Substitutions in a minibinder against a carboxypeptidase regulatory-like domain

The binder covers a patch of strands and adjoining loops on a carboxypeptidase regulatory-like domain-containing protein from Planctomycetia. The strands offer small and aliphatic side chains, a histidine and several charged residues. Beside them lie a short alanine-glycine loop and a longer, strongly acidic one.

Target sequence: MKTHRIIAAALGLFVLAGCSGNSPKTYSVSGKVALVGGDTQKLAGHHIEVALATDPTVRAAGVIGPDGTFSLETLHAGAVLKGVKEGQYQVRILPADEDDNGTKLKKPPIAAKHFKFESSGLSLQVPTTGDVNLELSPR

Starting binder, 82 residues: MKELEKYVAFFKYLAKELGYEEYIEKLEELIEEILEYIKDEREIIRPFKRAFKYKPPEQALDYILWYLSRILREKKAEAAAQ

Predicted structure:
Amino acid sequence: MKTHRIIAAALGLFVLAGCSGNSPKTYSVSGKVALVGGDTQKLAGHHIEVALATDPTVRAAGVIGPDGTFSLETLHAGAVLKGVKEGQYQVRILPADEDDNGTKLKKPPIAAKHFKFESSGLSLQVPTTGDVNLELSPR
Amino acid sequence: MKELEKYVAFFKYLAKELGYEEYIEKLEELIEEILEYIKDEREIIRPFKRAFKYKPPEQALDYILWYLSRILREKKAEAAAQ
């Protein structure tokens, strides 16, 4: 039985030349969410979630900031990847009782339809053309 | 301590039942690292509570891993800024 491992030295060159199998391609997605006719600050700390229309197991999420800003990260096989895979997505707001620090959050004053993908009325296409602007109807 | 262990056990149970056993190691690695930065278990438990309240089981596991990963990243950034 041979103890030499000559083949292992050649693998390093192939990795540098063709790294096509690392992770799925994603595209940066960021933008703002606004509450039409209301105080957008009331959205802060809540999460935005998107699901691919053709395969809802493909999802991405982000946190809504004090000015309504967000950026999305992909949930892939238990790992977090920056950005979003190509495709057409449904969008929803995920409510929360508390933010990451345990501060109580009030229920967002948006139309109830926005809490479910199928009724949300919101969508986005990835790759985007610049920042995404999402408008939420008031309650 | 015991409340966190109950949520972790339930995650592991669901991961095995739903065929996502590879998520268990990812969760354990995340929690081990998070405990270097966070001593209040309530901050670690919150992702589990939100996921199980608002999501069906098959969607909750990915969300928990995402949420914990984001918390860890934020805590590391805070520590580096000091």
């Amino acid at each position: 039985m041979k103890t030499h491992r000559i083949i292992a030295a050649a693998l390093g060159l192939f990795v540098l030349a063709g790294c096509s199998g690392n992770s799925p391609k994603t595209y940066s997605v960021s933008g703002k969410v606004a509450l039409v006719g209301g105080d957008t600050q009331k959205l802060a700390g809540h999460h935005i979630e998107v699901a691919l229309a053709t395969d809802p197991t493909v999802r991405a999420a982000g946190v809504i900031g004090p000015d309504g800003t967000f950026s999305l990260e992909t949930l892939h096989a238990g790992a977090v990847l920056k950005g979003v895979k190509e495709g057409q997505y449904q969008v929803r707001i995920l409510p929360a009782d508390e933010d990451d620090n345990g501060t109580k959050l009030k229920k967002p004053p948006i139309a109830a339809k926005h809490f479910k993908f199928e009724s949300s009325g919101l969508s986005l296409q990835v790759p985007t053309t610049g920042d995404v602007n999402l408008e939420l109807s008031p309650r | 301590m015991k409340e966190l262990e109950k949520y972790v056990a339930f995650f592991k149970y669901l991961a095995k039942e739903l065929g996502y056993e590879e998520y268990i190691e990812k969760l354990e690695e995340l929690i081990e690292e998070i405990l270097e930065y966070i001593k209040d278990e309530r901050e670690i438990i919150r992702p589990f509570k939100r996921a199980f309240k608002y999501k069906p089981p098959e969607q909750a596991l990915d969300y928990i891993l995402w949420y914990l990963s984001r918390i860890l990243r934020e805590k590391k950034a805070e520590a580096a800024a000091q």

All structures and binding effects described here are computed, and none is an experimental measurement. Each round is built on and compared with the reference, the best design up to that point. At the outset, binder helix 4 lies across the strands, helix 3 faces the acidic loop, and helix 2 meets target Ala77 and Gly78.

Round 1 introduces p.Tyr23Phe/p.Trp66Asn, and predicted binding is far weaker. In the reference, binder Tyr23 rests on target Ala77 and Gly78 and hydrogen bonds to the Gly78 backbone. Binder Trp66, on helix 4, covers target His47, Ala61, Gly62, Leu75 and Val80 and hydrogen bonds to Glu73. Phenylalanine lacks the hydroxyl, and asparagine is much too small to replace an indole. The variant has no reliable pose, and either loss could contribute.

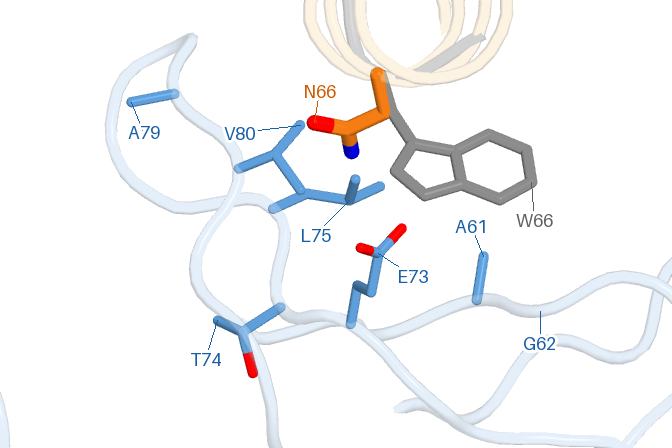
Close-up of p.Trp66Asn laid onto the reference pose, with the old side chain gray, the new one orange, and target residues including Ala61, Gly62, Glu73, Leu75 and Val80 blue. Here and below, any dashes link polar atoms that lie close in one sampled model; the description keeps to bonds found in a majority of the models.

In round 2, p.Tyr63Ile/p.Arg73Tyr ranks far worse. Both positions are on helix 4. Binder Tyr63 hydrogen bonds to target His47 and touches Leu94, while binder Arg73 forms a salt bridge with target Glu73. Isoleucine cannot make that hydrogen bond and tyrosine carries no positive charge, which may together explain why the complex cannot be placed with confidence.

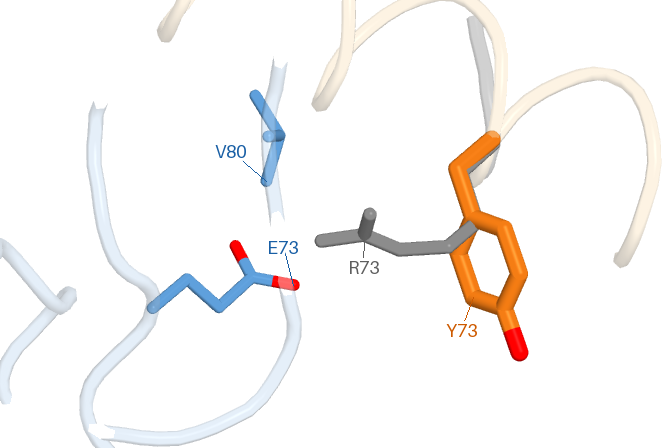
The p.Arg73Tyr substitution, overlaid on the reference pose near target Glu73 and Val80.

Round 3, p.Tyr23Glu/p.Glu28Leu, ranks better and becomes the reference. Binder Glu23 gives up the tyrosine's contacts with target Ala77 and Gly78, and position 28, also on helix 2, makes no lasting target contact in either form. Nearby packing adjusts: binder Leu65 moves from target Gly78 to Leu75, Trp66 trades Leu75 for Val63, and Lys55 picks up Leu94. These contacts do not clearly explain the gain, but the tyrosine appears dispensable, which points toward position 66 as the problem in round 1.

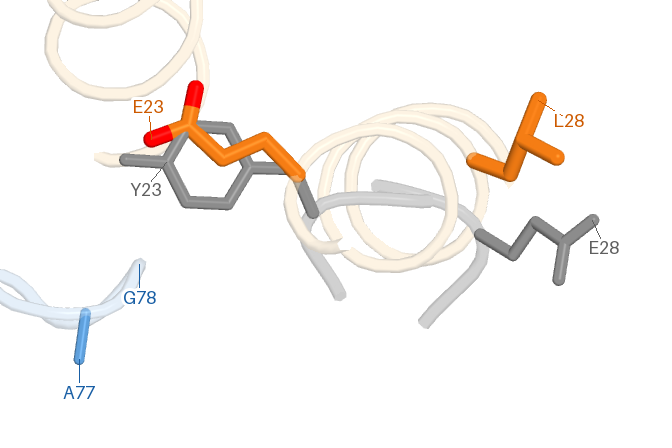
The p.Tyr23Glu/p.Glu28Leu substitutions, shown with target Ala77 and Gly78.

With p.Lys26Tyr/p.Ser69Trp, round 4 brings a large predicted loss. Binder Lys26, on helix 2, hydrogen bonds to the backbone of target Ala77 and lies against Gly78. Ser69, on helix 4, only grazes target Val80. No dependable pose emerges. Two bulky rings may crowd this edge of the site, although their effects cannot be separated.

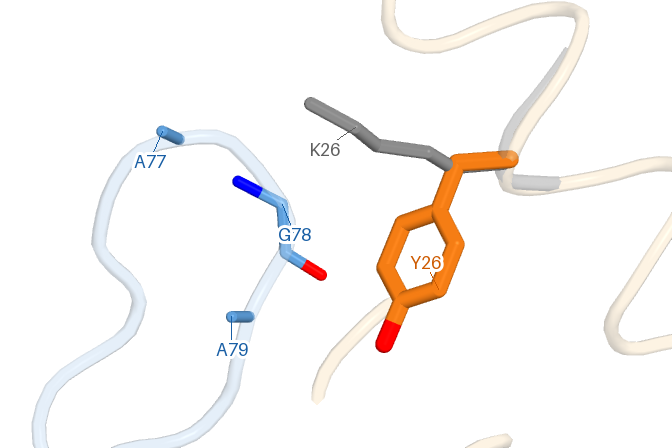
The p.Lys26Tyr substitution, overlaid on the reference pose beside target Ala77, Gly78 and Ala79.

Round 5 tests p.Lys55Gln/p.Gln59Val, which outperforms the reference in silico by a wide margin and replaces it. Both positions sit in the binder loop between helices 3 and 4. Lys55 forms a salt bridge with target Glu49, but also holds its positive charge close to target Arg59 and Arg92. Neutral Gln55 hydrogen bonds to Glu49 and both arginines, since an amide can donate to the acid and accept from the bases. Binder Val59 keeps the old contact with target Arg59 and adds Thr57.

The pose also shifts. Binder Arg42 reaches target Asn101, Arg46 loses its salt bridge to Glu98 and lies against Asp100, and Arg50 loses its hydrogen bond to His47. Relief of charge repulsion is a plausible source of the gain, though the valine may share the credit.

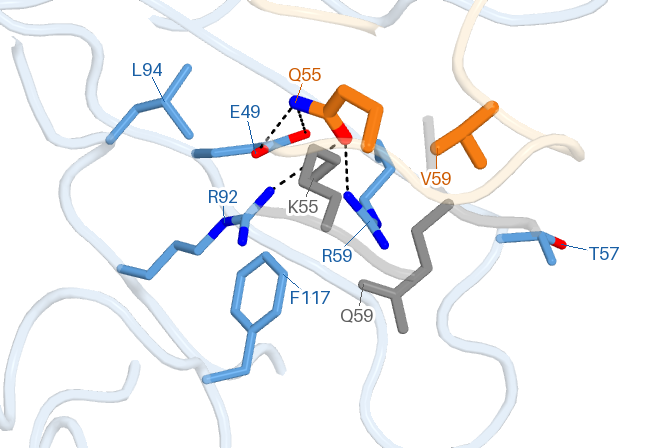
The p.Lys55Gln/p.Gln59Val substitutions among target Glu49, Thr57, Arg59, Arg92 and Leu94.

Round 6, p.Arg42Lys/p.Trp66Leu, underperforms heavily in silico. On helix 3, Lys42 only brushes target Asn101, to which the arginine hydrogen bonds. Leu66 touches just target Val80, giving up the tryptophan's broad coverage of the strands and its hydrogen bond to Glu73. The pose moves, with binder Tyr63 leaving target Leu94 and Arg70 leaving Val63. Hydrophobicity alone seems insufficient at position 66.

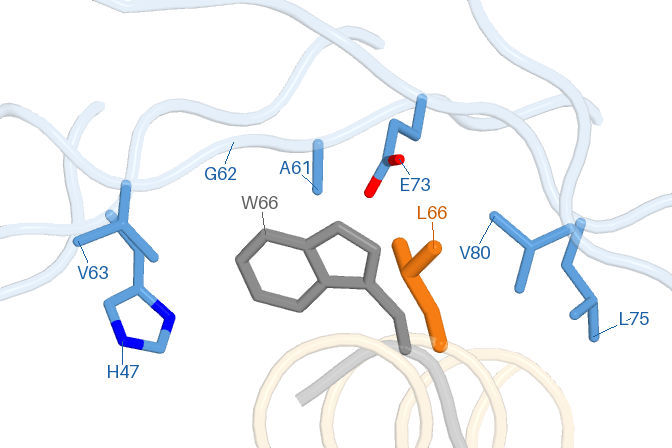
The p.Trp66Leu substitution with target His47, Ala61, Gly62, Val63, Glu73, Leu75 and Val80.

For p.Leu65Met/p.Trp66Leu in round 7, predicted binding is much weaker. Binder Met65 meets target Leu75 just as the leucine does, while Leu66 again reaches only Val80. In the shifted pose, binder Tyr67 and Arg70 find hydrogen bonds to target His47 and the Ala61 backbone, but Tyr54 loses its bond to Asp97. The missing indole, shared with round 6, is the likeliest cause.

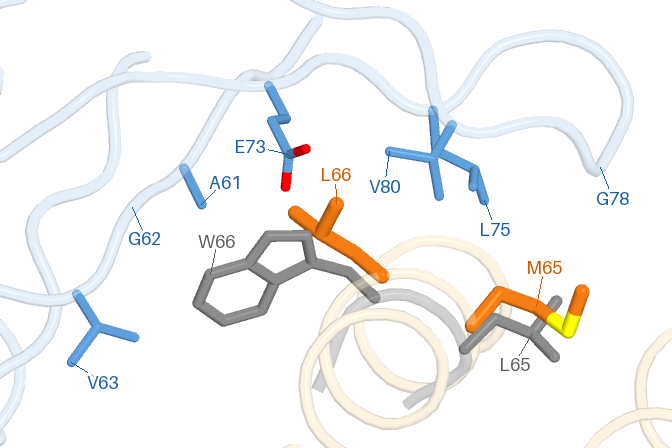
The p.Leu65Met/p.Trp66Leu substitutions near target Ala61, Gly62, Leu75, Gly78 and Val80.

Round 8 makes p.Arg46Ala/p.Tyr63Thr and ranks far below the reference. Binder Arg46, on helix 3, forms a salt bridge with target Asp100, and Tyr63 contacts His47 and Leu94. Neither shorter replacement holds on to the target. The salt bridge from binder Lys53 to target Asp97 also disappears. The pair probably loosens the hold on both the acidic loop and the strands.

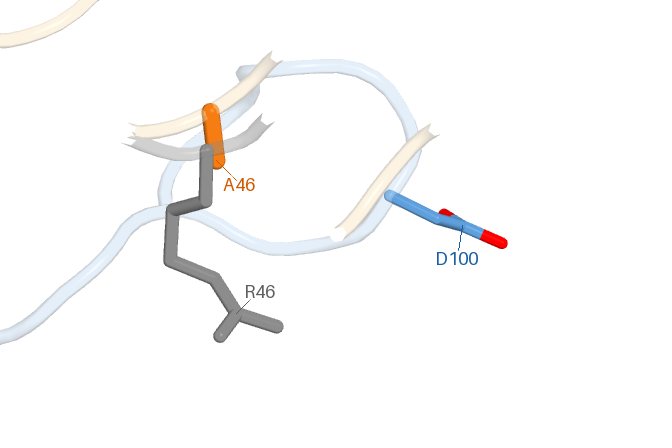
The p.Arg46Ala substitution beside target Asp100.

In round 9, p.Ile24Met/p.Lys39Glu gives a predicted gain and is carried forward as the reference. Binder position 24 is on helix 2 and position 39 is in a loop. Neither has a persistent target contact before or after, so the contacts do not explain the result. An effect on the binder's own packing or charge is possible.

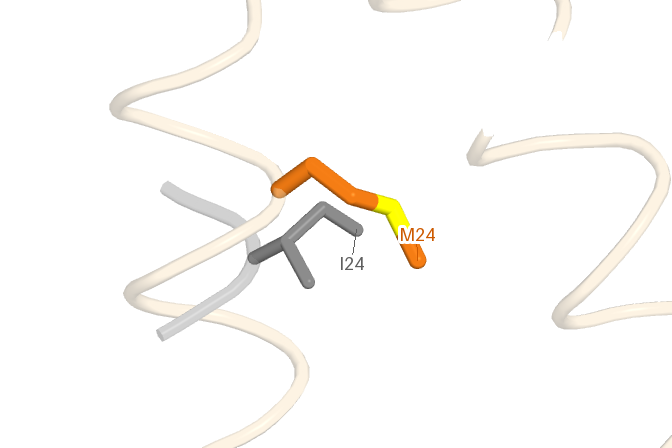
The p.Ile24Met substitution, with no target residue close enough to be drawn.

Round 10 combines p.Leu65Phe/p.Trp66Leu, for a large predicted loss. Binder Phe65 keeps the leucine's contact with target Gly78. Leu66 retains target Leu75 and Val80 but leaves His47, Ala61, Gly62, Val63 and Glu73. Binder Tyr63 gains a hydrogen bond to target Glu49, while Lys53 and Tyr54 both let go of Asp97. An aromatic ring next door does not appear to make up for the tryptophan.

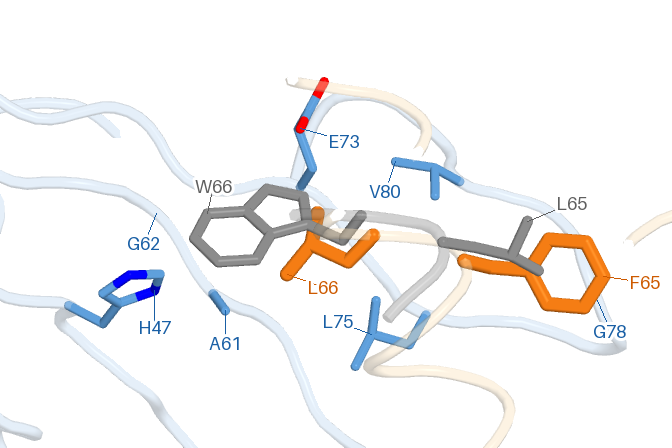
The p.Leu65Phe/p.Trp66Leu substitutions with target His47, Ala61, Gly62, Leu75, Gly78 and Val80.

The round 11 pair, p.Lys53Arg/p.Tyr63Trp, ranks worse. On helix 3, Arg53 keeps the lysine's charge but not its salt bridge to target Asp97, and binder Tyr54 loses its bond to the same aspartate. Trp63 lies against target His47 and Leu75, without the tyrosine's hydrogen bond to His47 or its contact with Leu94. Exact geometry may matter here more than side-chain class.

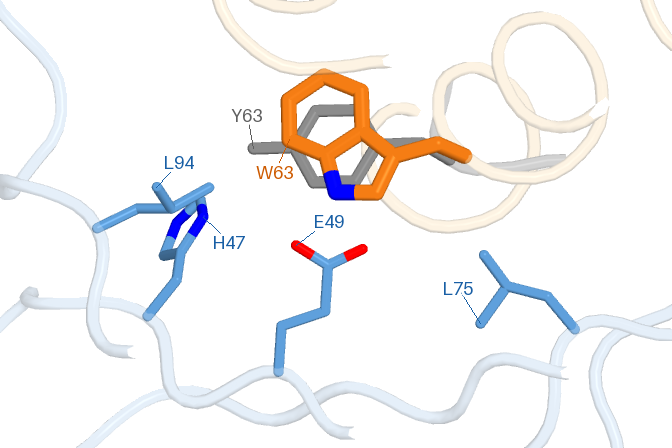
The p.Tyr63Trp substitution among target His47, Glu49, Leu75 and Leu94.

Predicted binding is weaker with p.Tyr54His/p.Tyr67Leu in round 12. Binder His54, on helix 3, preserves the tyrosine's interactions: a backbone hydrogen bond to target Arg92, packing on Leu94 and Pro95, and a hydrogen bond to Asp97. On helix 4, Leu67 still touches target His47, and binder Arg50 even gains a bond to that histidine. The contacts leave the loss unexplained, though both new side chains are smaller and may bury less surface.

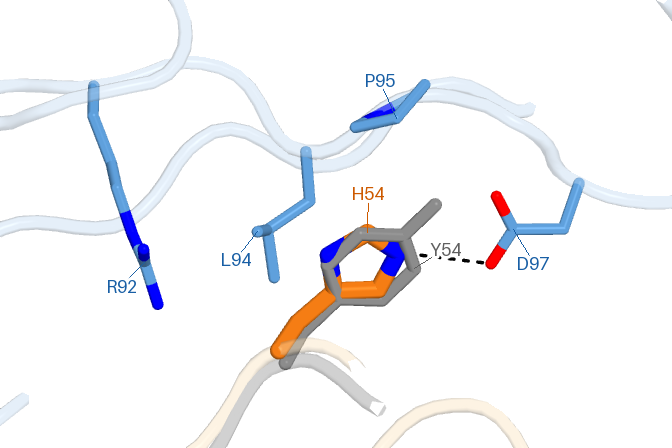
The p.Tyr54His substitution with target Arg92, Leu94, Pro95 and Asp97.

Round 13, p.Arg46Tyr/p.Asp62Tyr, underperforms in silico. Binder Tyr46 lies against target Asp99 and Asp100, but lacks the arginine's hydrogen bond to the Asp99 backbone and its salt bridge to Asp100. On helix 4, Tyr62 keeps the aspartate's contact with target Leu75 and adds Gly78, while binder Glu23 leaves Ala77. Packing is probably a poor exchange for charge pairing with such an acidic loop.

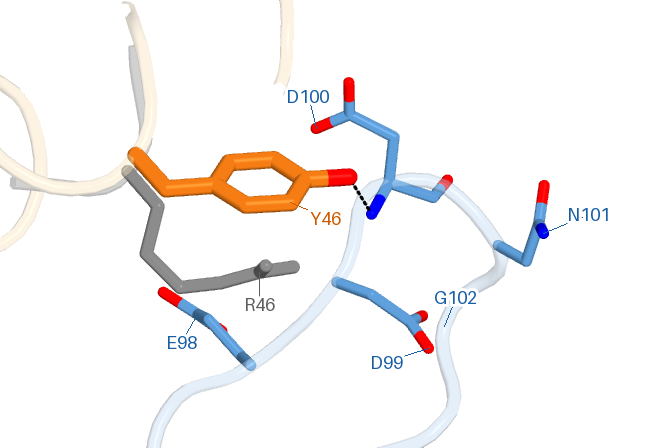
The p.Arg46Tyr substitution beside the target loop from Glu98 to Gly102.

In round 14, p.Arg42Leu/p.Leu65Ile ranks about level, and the reference stays. Binder Arg42 by now only skims target Asp100 and Asn101, so Leu42 gives up little in losing touch. Ile65 keeps the contact with target Gly78. Target Asp97 exchanges binder Lys53 and Tyr54 for Arg46 and Tyr67, and binder Gln55 loses its bond to target Arg92. Both substituted positions seem tolerant.

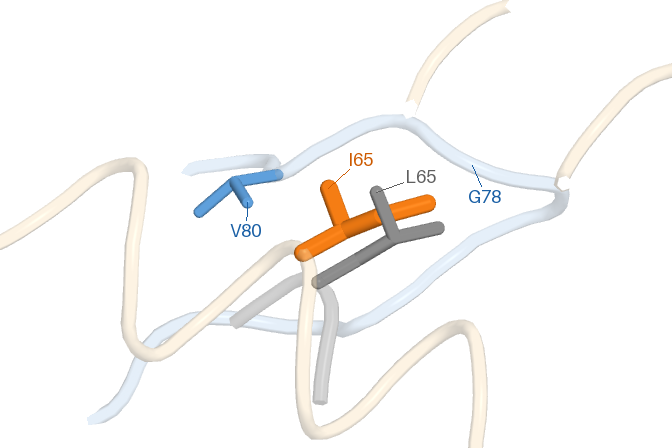
The p.Leu65Ile substitution near target Gly78 and Val80.

Round 15 applies p.Glu23Gln/p.Arg42Val, with essentially no change in predicted binding, and is not carried forward. In the current reference, binder Glu23 rests on target Ala77 and Gly78, and Gln23 keeps only Ala77. Val42 makes no sustained target contact. Neither charge appears necessary.

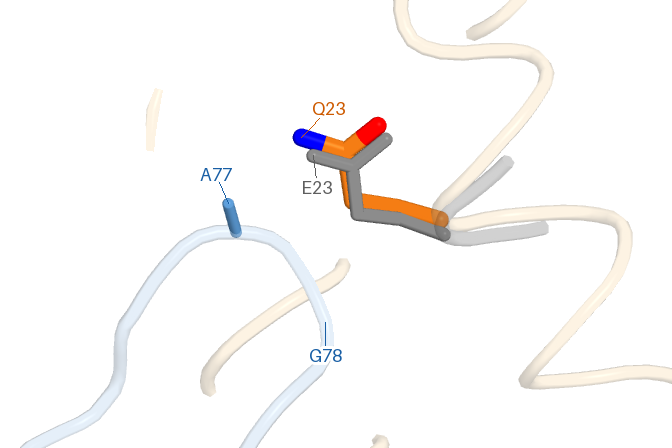
The p.Glu23Gln substitution next to target Ala77 and Gly78.

With p.Arg46Gln/p.Arg70Glu, round 16 records a predicted loss. Binder Gln46 only grazes target Glu98 and Asp99, losing the arginine's polar bonds to that loop. On helix 4, Glu70 still touches target Val63, but puts a negative charge beside target Glu73, where Arg70 forms a salt bridge. Binder Trp66 also stops packing against Glu73. Both substitutions worsen the charge match, and either could account for the result.

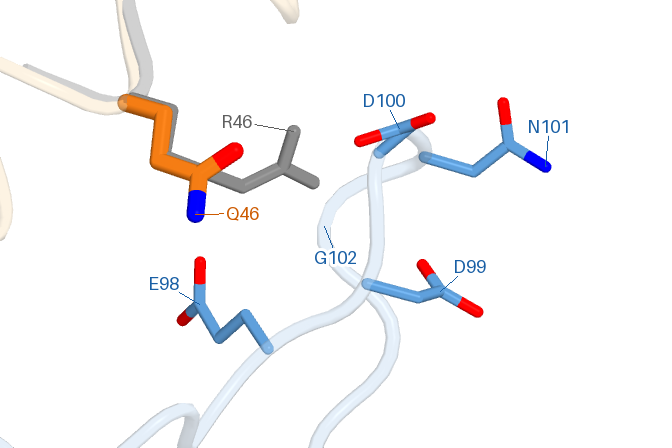
The p.Arg46Gln substitution beside target Glu98, Asp99, Asp100, Asn101 and Gly102.

Round 17, p.Glu23Asn/p.Lys49Asn, performs about the same in silico and leaves the reference in place. The shorter binder Asn23 makes only glancing contact with target Ala77 and Gly78. On helix 3, Asn49 drops the lysine's salt bridge to target Glu98, and binder Lys53 and Tyr54 release Asp97. Some links to the acidic loop thus seem expendable, perhaps because they are exposed to solvent.

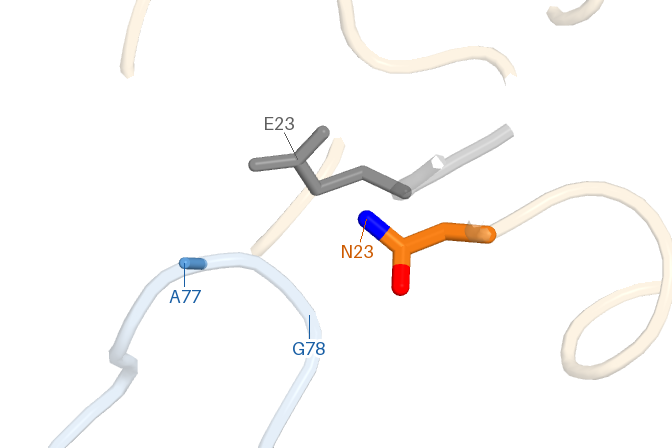
The p.Glu23Asn substitution next to target Ala77 and Gly78.

The best design overall is the round 9 reference, p.Tyr23Glu/p.Ile24Met/p.Glu28Leu/p.Lys39Glu/p.Lys55Gln/p.Gln59Val. It ranks far better than the starting binder and has a confidently predicted interface.

Final binder: MKELEKYVAFFKYLAKELGYEEEMEKLLELIEEILEYIEDEREIIRPFKRAFKYQPPEVALDYILWYLSRILREKKAEAAAQ

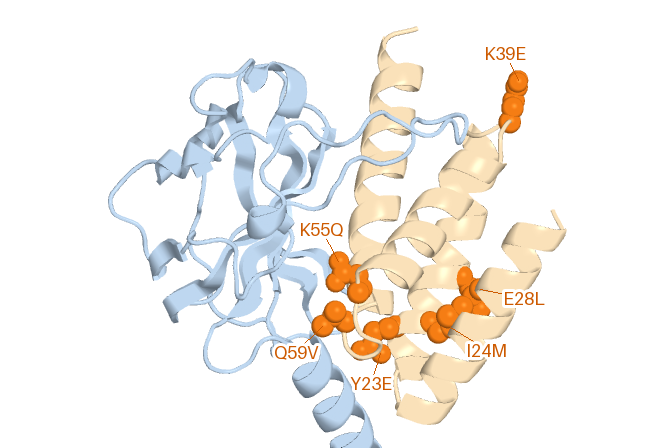
The whole final complex, with the target pale blue, the binder pale orange, and side chains that differ from the start as orange spheres.

Every substitution was tested in a pair, so preferences at single positions are inferences. The predictions most consistently favor tryptophan at binder position 66, spreading over the target strands from His47 to Val80 and hydrogen bonding to Glu73. They also favor tyrosine at binder position 63, bridging target His47 and Leu94, and more tentatively at 54 and 67. In the binder loop, they favor a neutral amide at 55, between target Glu49, Arg59 and Arg92, together with valine at 59.

Against the target's acids, the predictions favor binder Arg46 for Asp100, and Arg70 and Arg73 for Glu73. Binder positions 23, 42 and 49 accept the alternatives tried in the later rounds, and 65 accepts isoleucine. The features to avoid, by these predictions, are a smaller side chain at binder position 66 or 63, loss of the arginine at 46, paired bulky rings at 26 and 69, and like charges facing the target from 55 or 70.